# Fitting a nanobody to a helical patch on a transglycosylase

The surface this nanobody covers is built mostly from helices, with a few loop residues between them, and it mixes charged side chains with aromatic and aliphatic ones. It belongs to a transglycosylase SLT domain-containing protein from Gammaproteobacteria. Nothing here has been tested at the bench: the structures and all effects on binding are a model's predictions.

Target sequence: MRKHFQAFLSVALTLTLSGHAIADIDNCFMEAAGRYKVPAKLLKAIALVESNNKTDAINGKNSDGSRDYGLMQINSQHLERLQPYRITAPVLVRDPCTNIHVGAWILAENLVTTKGNLWAAVGAYNAGFSTKPKVQKARRKYVAKVRNALQRIGE

Starting nanobody: QVQLQESGGGLVQAGGSLRLTCALSERSPLLVALGWFRQPPGKEREFVASLRLISGSTHYTDSVKGRFTISRDNAENTLYLQMNSLKTEDTAVYYCAASATYSSGRPEDYAYWGQGTQVTVSS

The predicted pose of the binder on its target:
């Protein structure tokens, strides 16, 4: 009885959180957009390109050994500076609203670095700021994907 | 570095009221929620109330709904807990806390904590 009760309670809580999390995700995009002064549709387009809106996405195939976590594919390079906030890799996967806020924060930092150049900031979200031709090409390719996703979300 | 400091605790008779105050030293770019927790004598720290910083949404544990109100003053970087119709079971050390994670119902979700203020409700 205790095992079955706890199993039933876990299933019910999981279903409730999943449904509530979907509604909260839309609100989290709007909140993060307002807080970090980035367009909400742009954040949604990035999430679509990065994870196909899968909150539990993990990419372990980066050539530099880094990993990407969750809805906005937050790179493991950020984990050290996120540690004082208690934002860990498991948090980035199980808490999509925290993931969105961290992604928006990174994009806003990129905007400062690019002096307000929005599409340069978007390109750097994926490929960083290196001046190597290979990286410049990767940034342009990523921007094209995000522009396409943005147009589809607007429809 | 975010620092939190509680005040306003004390001794009060059952049915009375207290207002707790929490001063935050600074804003942080990733904070998303503020909360109140309490630790009754001999028990673990438990959730009382939380407030989402951007939306203003509030959440309360069932035993305090209708009696306690969480609020804030953005201009003064201050969080409040208004406690009305106090009961002896509300006796605890009260802590304010700040979280950068959206999940905010458990103590481990909060990265920053005050030192606590004692509330004692006498019968």

Residues are numbered sequentially along each chain, not by an antibody scheme. Each step mutates the template, meaning the best binder so far, and is compared with it.

## Step 1: leucine 30 to isoleucine, leucine 31 to glutamate

Binding after these CDR1 mutations is predicted to fall sharply. In the template, Leu30 rests against the target's Tyr85 and Trp105, while the backbone of Leu31 hydrogen-bonds to the target's Arg35. The variant has no reliable docked position, so its contacts cannot be read and neither mutation can be singled out. The template stays.

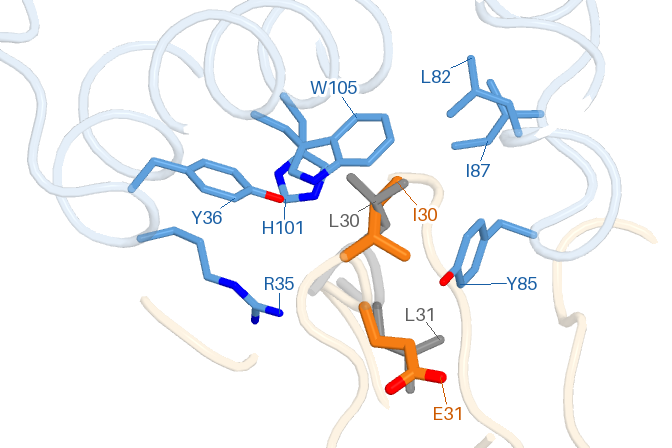
Leucine 30 to isoleucine and leucine 31 to glutamate near the target's Arg35, Tyr85 and Trp105, with old side chains gray, new ones orange and target residues blue. Only one of the repeated predictions is pictured each time, with dashes for its possible hydrogen bonds; the discussion ignores those that don't recur across predictions.

## Step 2: serine 28 to isoleucine, leucine 30 to serine

The computed effect of this CDR1 pair is strongly unfavorable. The template's Ser28 hydrogen-bonds to the target's Tyr85 and, through its backbone, to Arg35. Isoleucine has no hydroxyl to offer, and serine at 30 has little surface for aromatic rings to touch. Either could matter, but the variant cannot be placed with any certainty and is dropped.

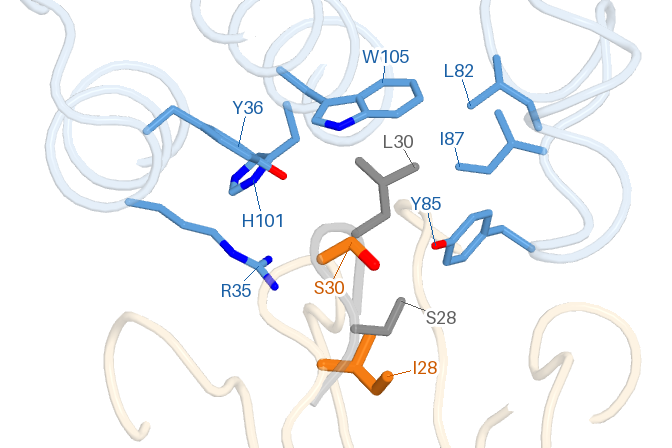
Leucine 30 to serine and serine 28 to isoleucine, laid onto the earlier pose beside the target's Arg35, Tyr85 and Trp105.

## Step 3: leucine 31 to serine

With serine at 31, predicted affinity drops far below the template's. The backbone bond to the target's Arg35 survives, while the binder's Ser28 loses its bond to Tyr85. These contacts hardly explain so large a fall; perhaps the bulkier leucine helps shape CDR1. Leu31 stays.

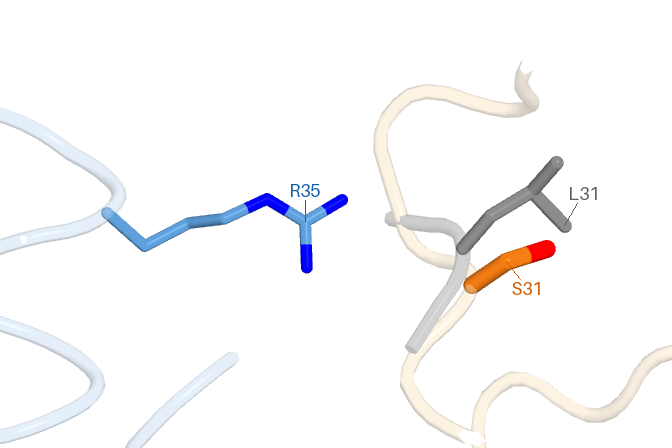
Leucine 31 to serine, with the target's Arg35.

## Step 4: leucine 30 to aspartate

With aspartate at 30, the modelled complex forms much less readily. No dependable pose emerges, but this time the mutation stands alone. A short, charged side chain is probably a poor substitute for leucine against the target's Tyr85 and Trp105, where it would have to shed water with little in return. The template is kept.

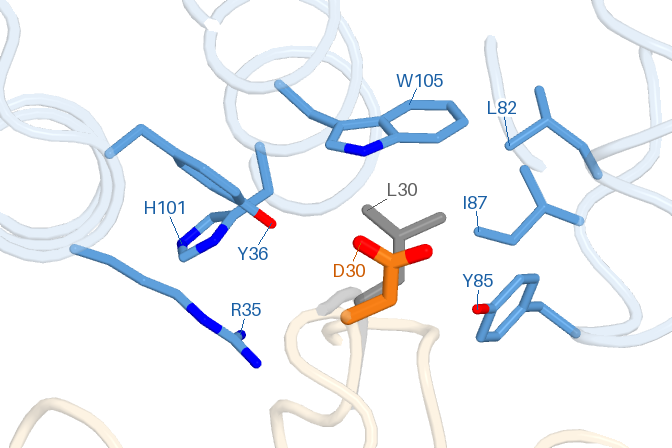
Leucine 30 to aspartate, overlaid on the earlier pose among the target's Tyr36, Tyr85 and Trp105.

## Step 5: serine 28 to glycine, tyrosine 102 to phenylalanine

Predicted binding improves after this pair, which becomes the template. In CDR1, Gly28 keeps the backbone bond to the target's Arg35 but gives up serine's bond to Tyr85, which is evidently dispensable here. The binder's Pro29 and Leu31 now press against that tyrosine.

In CDR3, Tyr102 lies against the target's Cys28 and Cys97, whereas Phe102 contacts Cys97, Thr98 and His101 and retains the backbone bonds to Asp95 and Thr98. Glycine may let CDR1 settle closer, and the ring may sit better without its hydroxyl, but the credit cannot be divided.

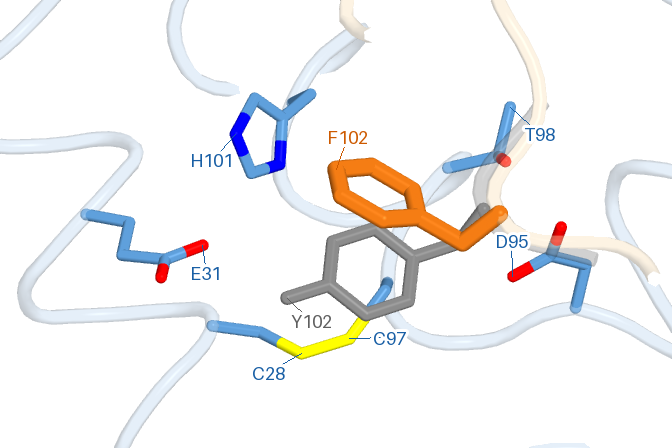
Tyrosine 102 to phenylalanine, with the target's Cys28, Asp95, Cys97, Thr98 and His101.

## Step 6: alanine 100 to valine

Valine at this CDR3 position is predicted to be highly unfavorable for binding. Ala100 tucks against the target's Tyr85 and Ile87, and the valine variant finds no convincing pose. Both side chains are nonpolar, so the likely problem is room for the extra methyl groups. Alanine stays.

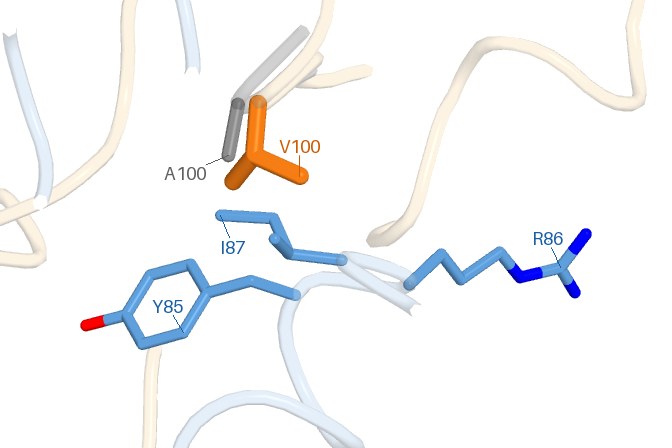
Alanine 100 to valine, placed on the earlier pose next to the target's Tyr85, Arg86 and Ile87.

## Step 7: leucine 30 to glutamine

Expected affinity decreases steeply with glutamine at 30. In this template Leu30 touches the target's Val102 as well as Tyr85 and Trp105, while the variant's placement is uncertain. Glutamine is neutral and close to leucine in size, which suggests that even an uncharged polar group suits this greasy spot poorly. The mutation is discarded.

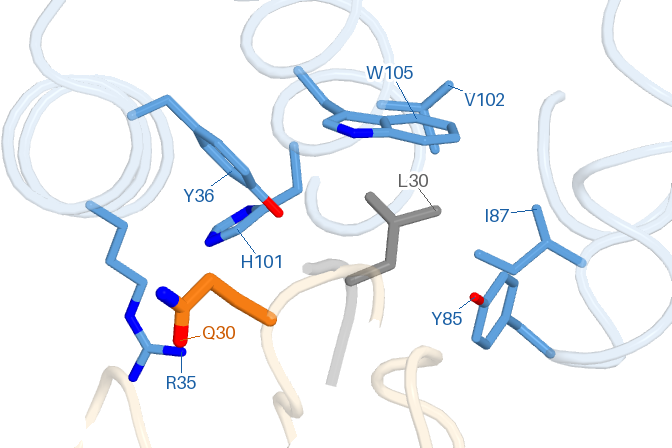
Leucine 30 to glutamine, with the target's Tyr85, Val102 and Trp105.

## Step 8: glutamate 108 to aspartate, tyrosine 112 to glutamine

After these CDR3 mutations, the complex is predicted to form less readily. Glu108 makes a backbone hydrogen bond with the target's Arg86, which Asp108 only grazes. Gln112 preserves tyrosine's bond to the backbone of the target's Pro84 but loses the ring's packing against Pro84 and Tyr85. The binder's Pro29 also slips off Trp105. Any of these losses may contribute, and the template stands.

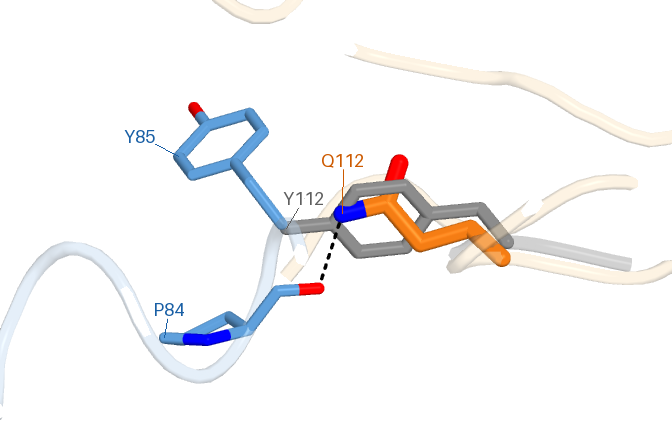
Tyrosine 112 to glutamine, beside the target's Pro84 and Tyr85.

## Step 9: leucine 30 to aspartate

Binding after this mutation, now made alongside Gly28 and Phe102, is again predicted to be greatly reduced. Leucine's contacts with the target's Tyr85, Val102 and Trp105 give way to a complex with no trustworthy arrangement. The newer template seems no more able to hold a charge here, and it keeps Leu30.

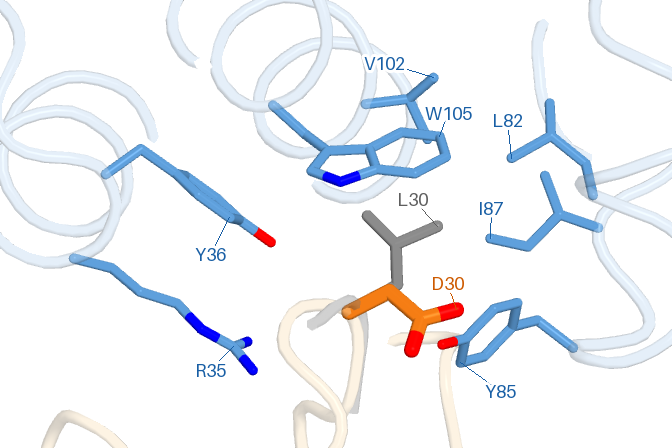
Leucine 30 to aspartate, superposed on the earlier pose with the target's Tyr85, Val102 and Trp105.

## Step 10: threonine 101 to isoleucine

Isoleucine at this CDR3 position is computed to be favorable for binding. Thr101 only brushes the target's Arg86, Ile87, Val91, Asp95 and Thr98, whereas Ile101 packs against Arg86 and Val91. Next door, the binder's Ser103 gains a side-chain hydrogen bond to Asp95. Isoleucine keeps threonine's branching near the backbone but is larger and nonpolar, so it plausibly fills the space better. This is the new template.

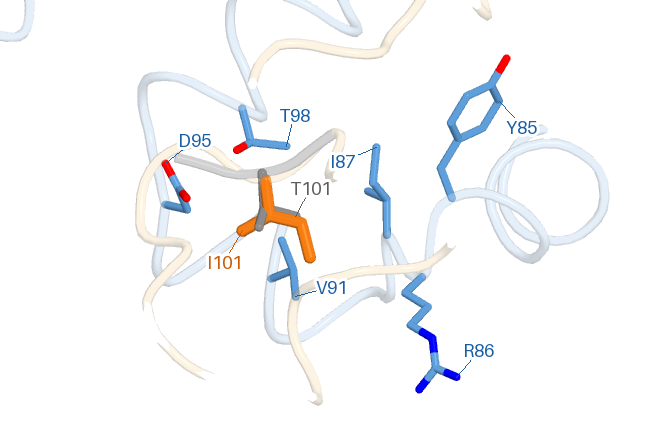
Threonine 101 to isoleucine, surrounded by the target's Arg86, Ile87, Val91, Asp95 and Thr98.

## Step 11: leucine 30 to isoleucine, alanine 111 to tyrosine

Predicted affinity decreases sharply with this pair, and no credible pose is found. Isoleucine changes the shape presented to the target's Tyr85, Val102 and Trp105. In CDR3, tyrosine puts a large ring where Ala111 fits against Tyr85 and Arg86. Either could spoil the fit, and neither is kept.

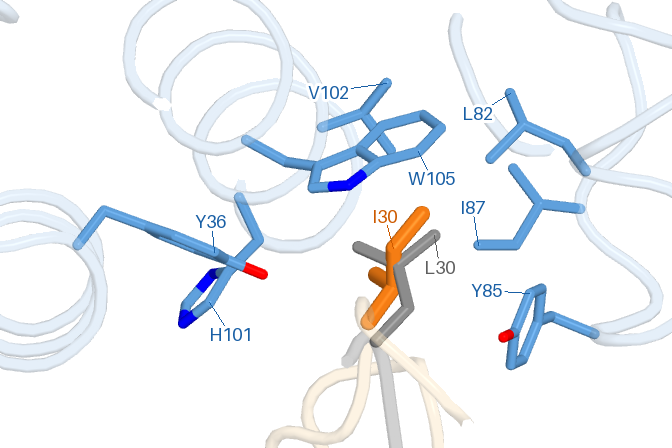
Leucine 30 to isoleucine, among the target's Tyr85, Val102 and Trp105.

## Step 12: proline 29 to leucine, phenylalanine 102 to serine

With both mutations, the modelled complex forms far less readily. Leu29 keeps proline's backbone bonds to the target's Arg35 and Tyr36 and adds one to Tyr85, but no longer packs against Tyr85 or Trp105. Ser102 still touches the target's Cys97 and bonds to Thr98, yet loses the backbone bond to Asp95 and the packing on Thr98 and His101.

The binder's Val32 picks up His101, while Leu30 leaves Val102. Lost packing in both loops probably outweighs the gains, and the template holds.

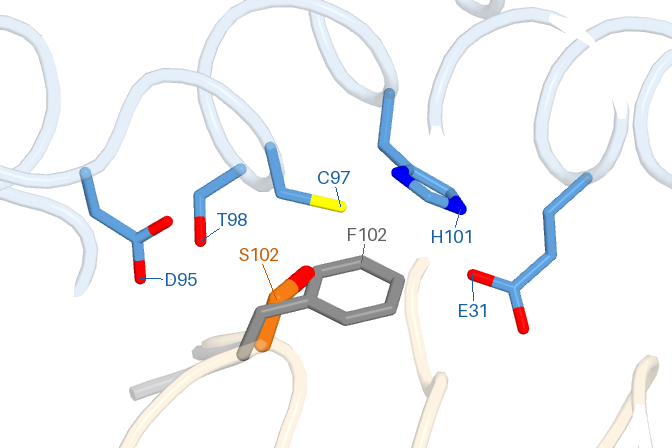
Phenylalanine 102 to serine, with the target's Asp95, Cys97, Thr98 and His101.

## Step 13: alanine 111 to threonine

Binding after this mutation is predicted to be much weaker. Thr111 stays against the target's Tyr85 and adds a hydrogen bond to its backbone, but loses alanine's contact with Arg86. The binder's Val32 also meets the target's His101. The contacts only partly explain the drop, though a larger side chain may nudge CDR3 out of place. Ala111 remains.

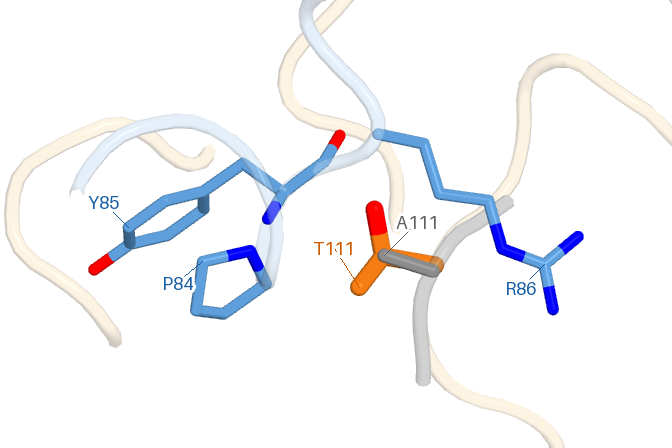
Alanine 111 to threonine, next to the target's Pro84, Tyr85 and Arg86.

## Step 14: isoleucine 54 to arginine, isoleucine 101 to leucine

The predicted effect of this pair is strongly unfavorable. In CDR2, Ile54 lies against the target's Glu31 and Arg35, while Arg54 touches Glu31 and Gly34 without forming a salt bridge. Leu101 merely skims Arg86 and Val91, where isoleucine sits snugly.

The binder's Phe102 also loses its backbone bond to Thr98, and Ser103 its bonds to Asp95. Leucine's different branching may unseat this stretch of CDR3, although arginine could share the blame. Both isoleucines stay.

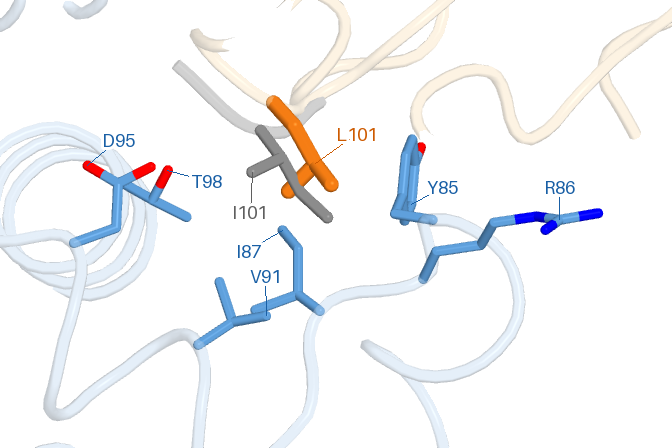
Isoleucine 101 to leucine, with the target's Arg86, Val91, Asp95 and Thr98.

## Step 15: leucine 31 to isoleucine, serine 104 to glycine

Predicted affinity increases with these mutations, and both join the template. Ile31, like leucine, packs against the target's Tyr85 and bonds to Arg35 through its backbone. Position 104 in CDR3 has no lasting target contact as either serine or glycine, but its neighbor Ser103 now also packs against the target's Asp95. Glycine may ease the loop closer, though the contacts do not reveal which mutation helps.

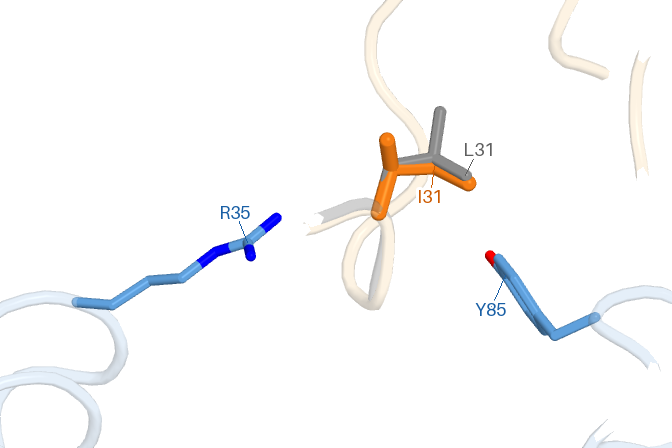
Leucine 31 to isoleucine, beside the target's Arg35 and Tyr85.

## Step 16: proline 29 to leucine, phenylalanine 102 to serine

When this pair is made in the updated template, the complex is again predicted to form much less readily. The mutated residues gain and lose the same contacts as in step 12, and Val32 and Leu30 shift in the same way. The binder's Arg52 now forms a salt bridge with the target's Glu31, but Ser103 stops packing against Asp95 and Tyr110 loses its backbone bond to Arg86. The salt bridge apparently cannot compensate, and the pair is set aside.

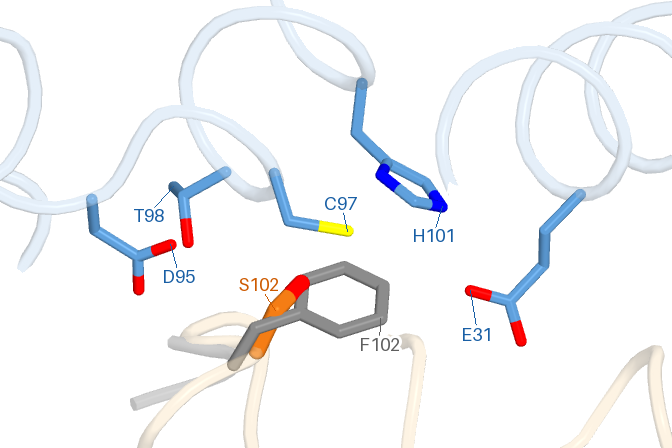
Phenylalanine 102 to serine, near the target's Glu31, Asp95, Cys97 and His101.

## Step 17: proline 29 to tyrosine, isoleucine 31 to glutamine

Computed binding after these CDR1 mutations is greatly reduced. Tyr29 retains the backbone bonds to the target's Arg35 and Tyr36 but not proline's packing against Tyr85 and Trp105. Gln31 keeps isoleucine's contacts, while Leu30 again leaves the target's Val102. Proline's compact, rigid ring may position the loop, but it is never replaced alone, so glutamine may also contribute. The template is unchanged.

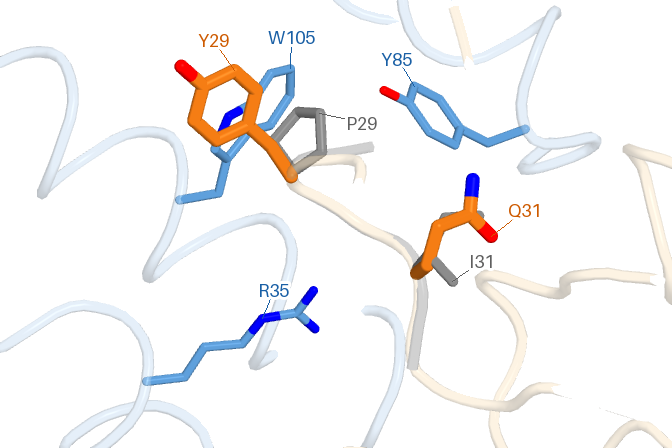
Proline 29 to tyrosine and isoleucine 31 to glutamine, with the old binder laid onto the new pose by the target's Arg35, Tyr85 and Trp105.

## The resulting nanobody

The best design is the template from step 15. It carries serine 28 to glycine, leucine 31 to isoleucine, threonine 101 to isoleucine, tyrosine 102 to phenylalanine and serine 104 to glycine. Its predicted binding is far better than the starting nanobody's, and its interface is modelled with confidence.

Final sequence: QVQLQESGGGLVQAGGSLRLTCALSERGPLIVALGWFRQPPGKEREFVASLRLISGSTHYTDSVKGRFTISRDNAENTLYLQMNSLKTEDTAVYYCAASAIFSGGRPEDYAYWGQGTQVTVSS

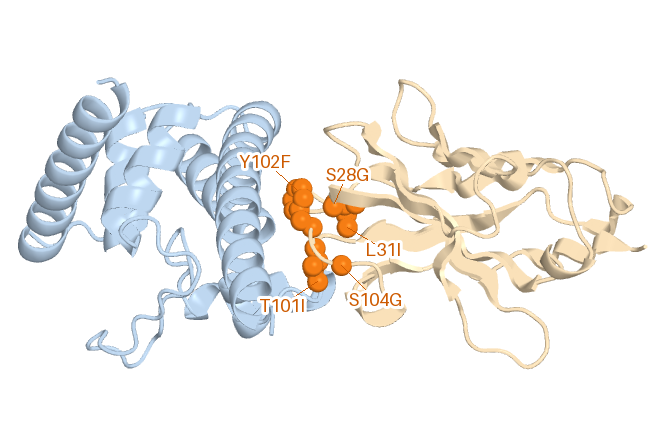
The whole final complex, with the target pale blue, the binder pale orange and side chains that differ from the start as orange spheres.

## What this target wants from a binder

The predictions favor close nonpolar packing around the target's Tyr85, supported by backbone hydrogen bonds. In CDR1, binder residues 28, 29 and 31 bond to Arg35, while Pro29, Leu30 and Ile31 gather against Tyr85. Leu30 also reaches Val102 and Trp105, and every variant replacing it fares much worse. In CDR2, Ile54 covers the target's Glu31 and Arg35.

In CDR3, the predictions favor small alanines at 100 and 111, isoleucine at 101 against the target's Arg86 and Val91, and phenylalanine at 102 against Cys97, Thr98 and His101. The binder's Ser103 bonds to Asp95, and Tyr112 lies along Tyr85. The glycines at 28 and 104, like Phe102 and Ile31, arrive in paired mutations, so their individual worth is uncertain.

The predictions argue against polar or charged side chains at 30, serine at 31, extra bulk at 100 or 111, and trading well-fitted packing for a new hydrogen bond or salt bridge.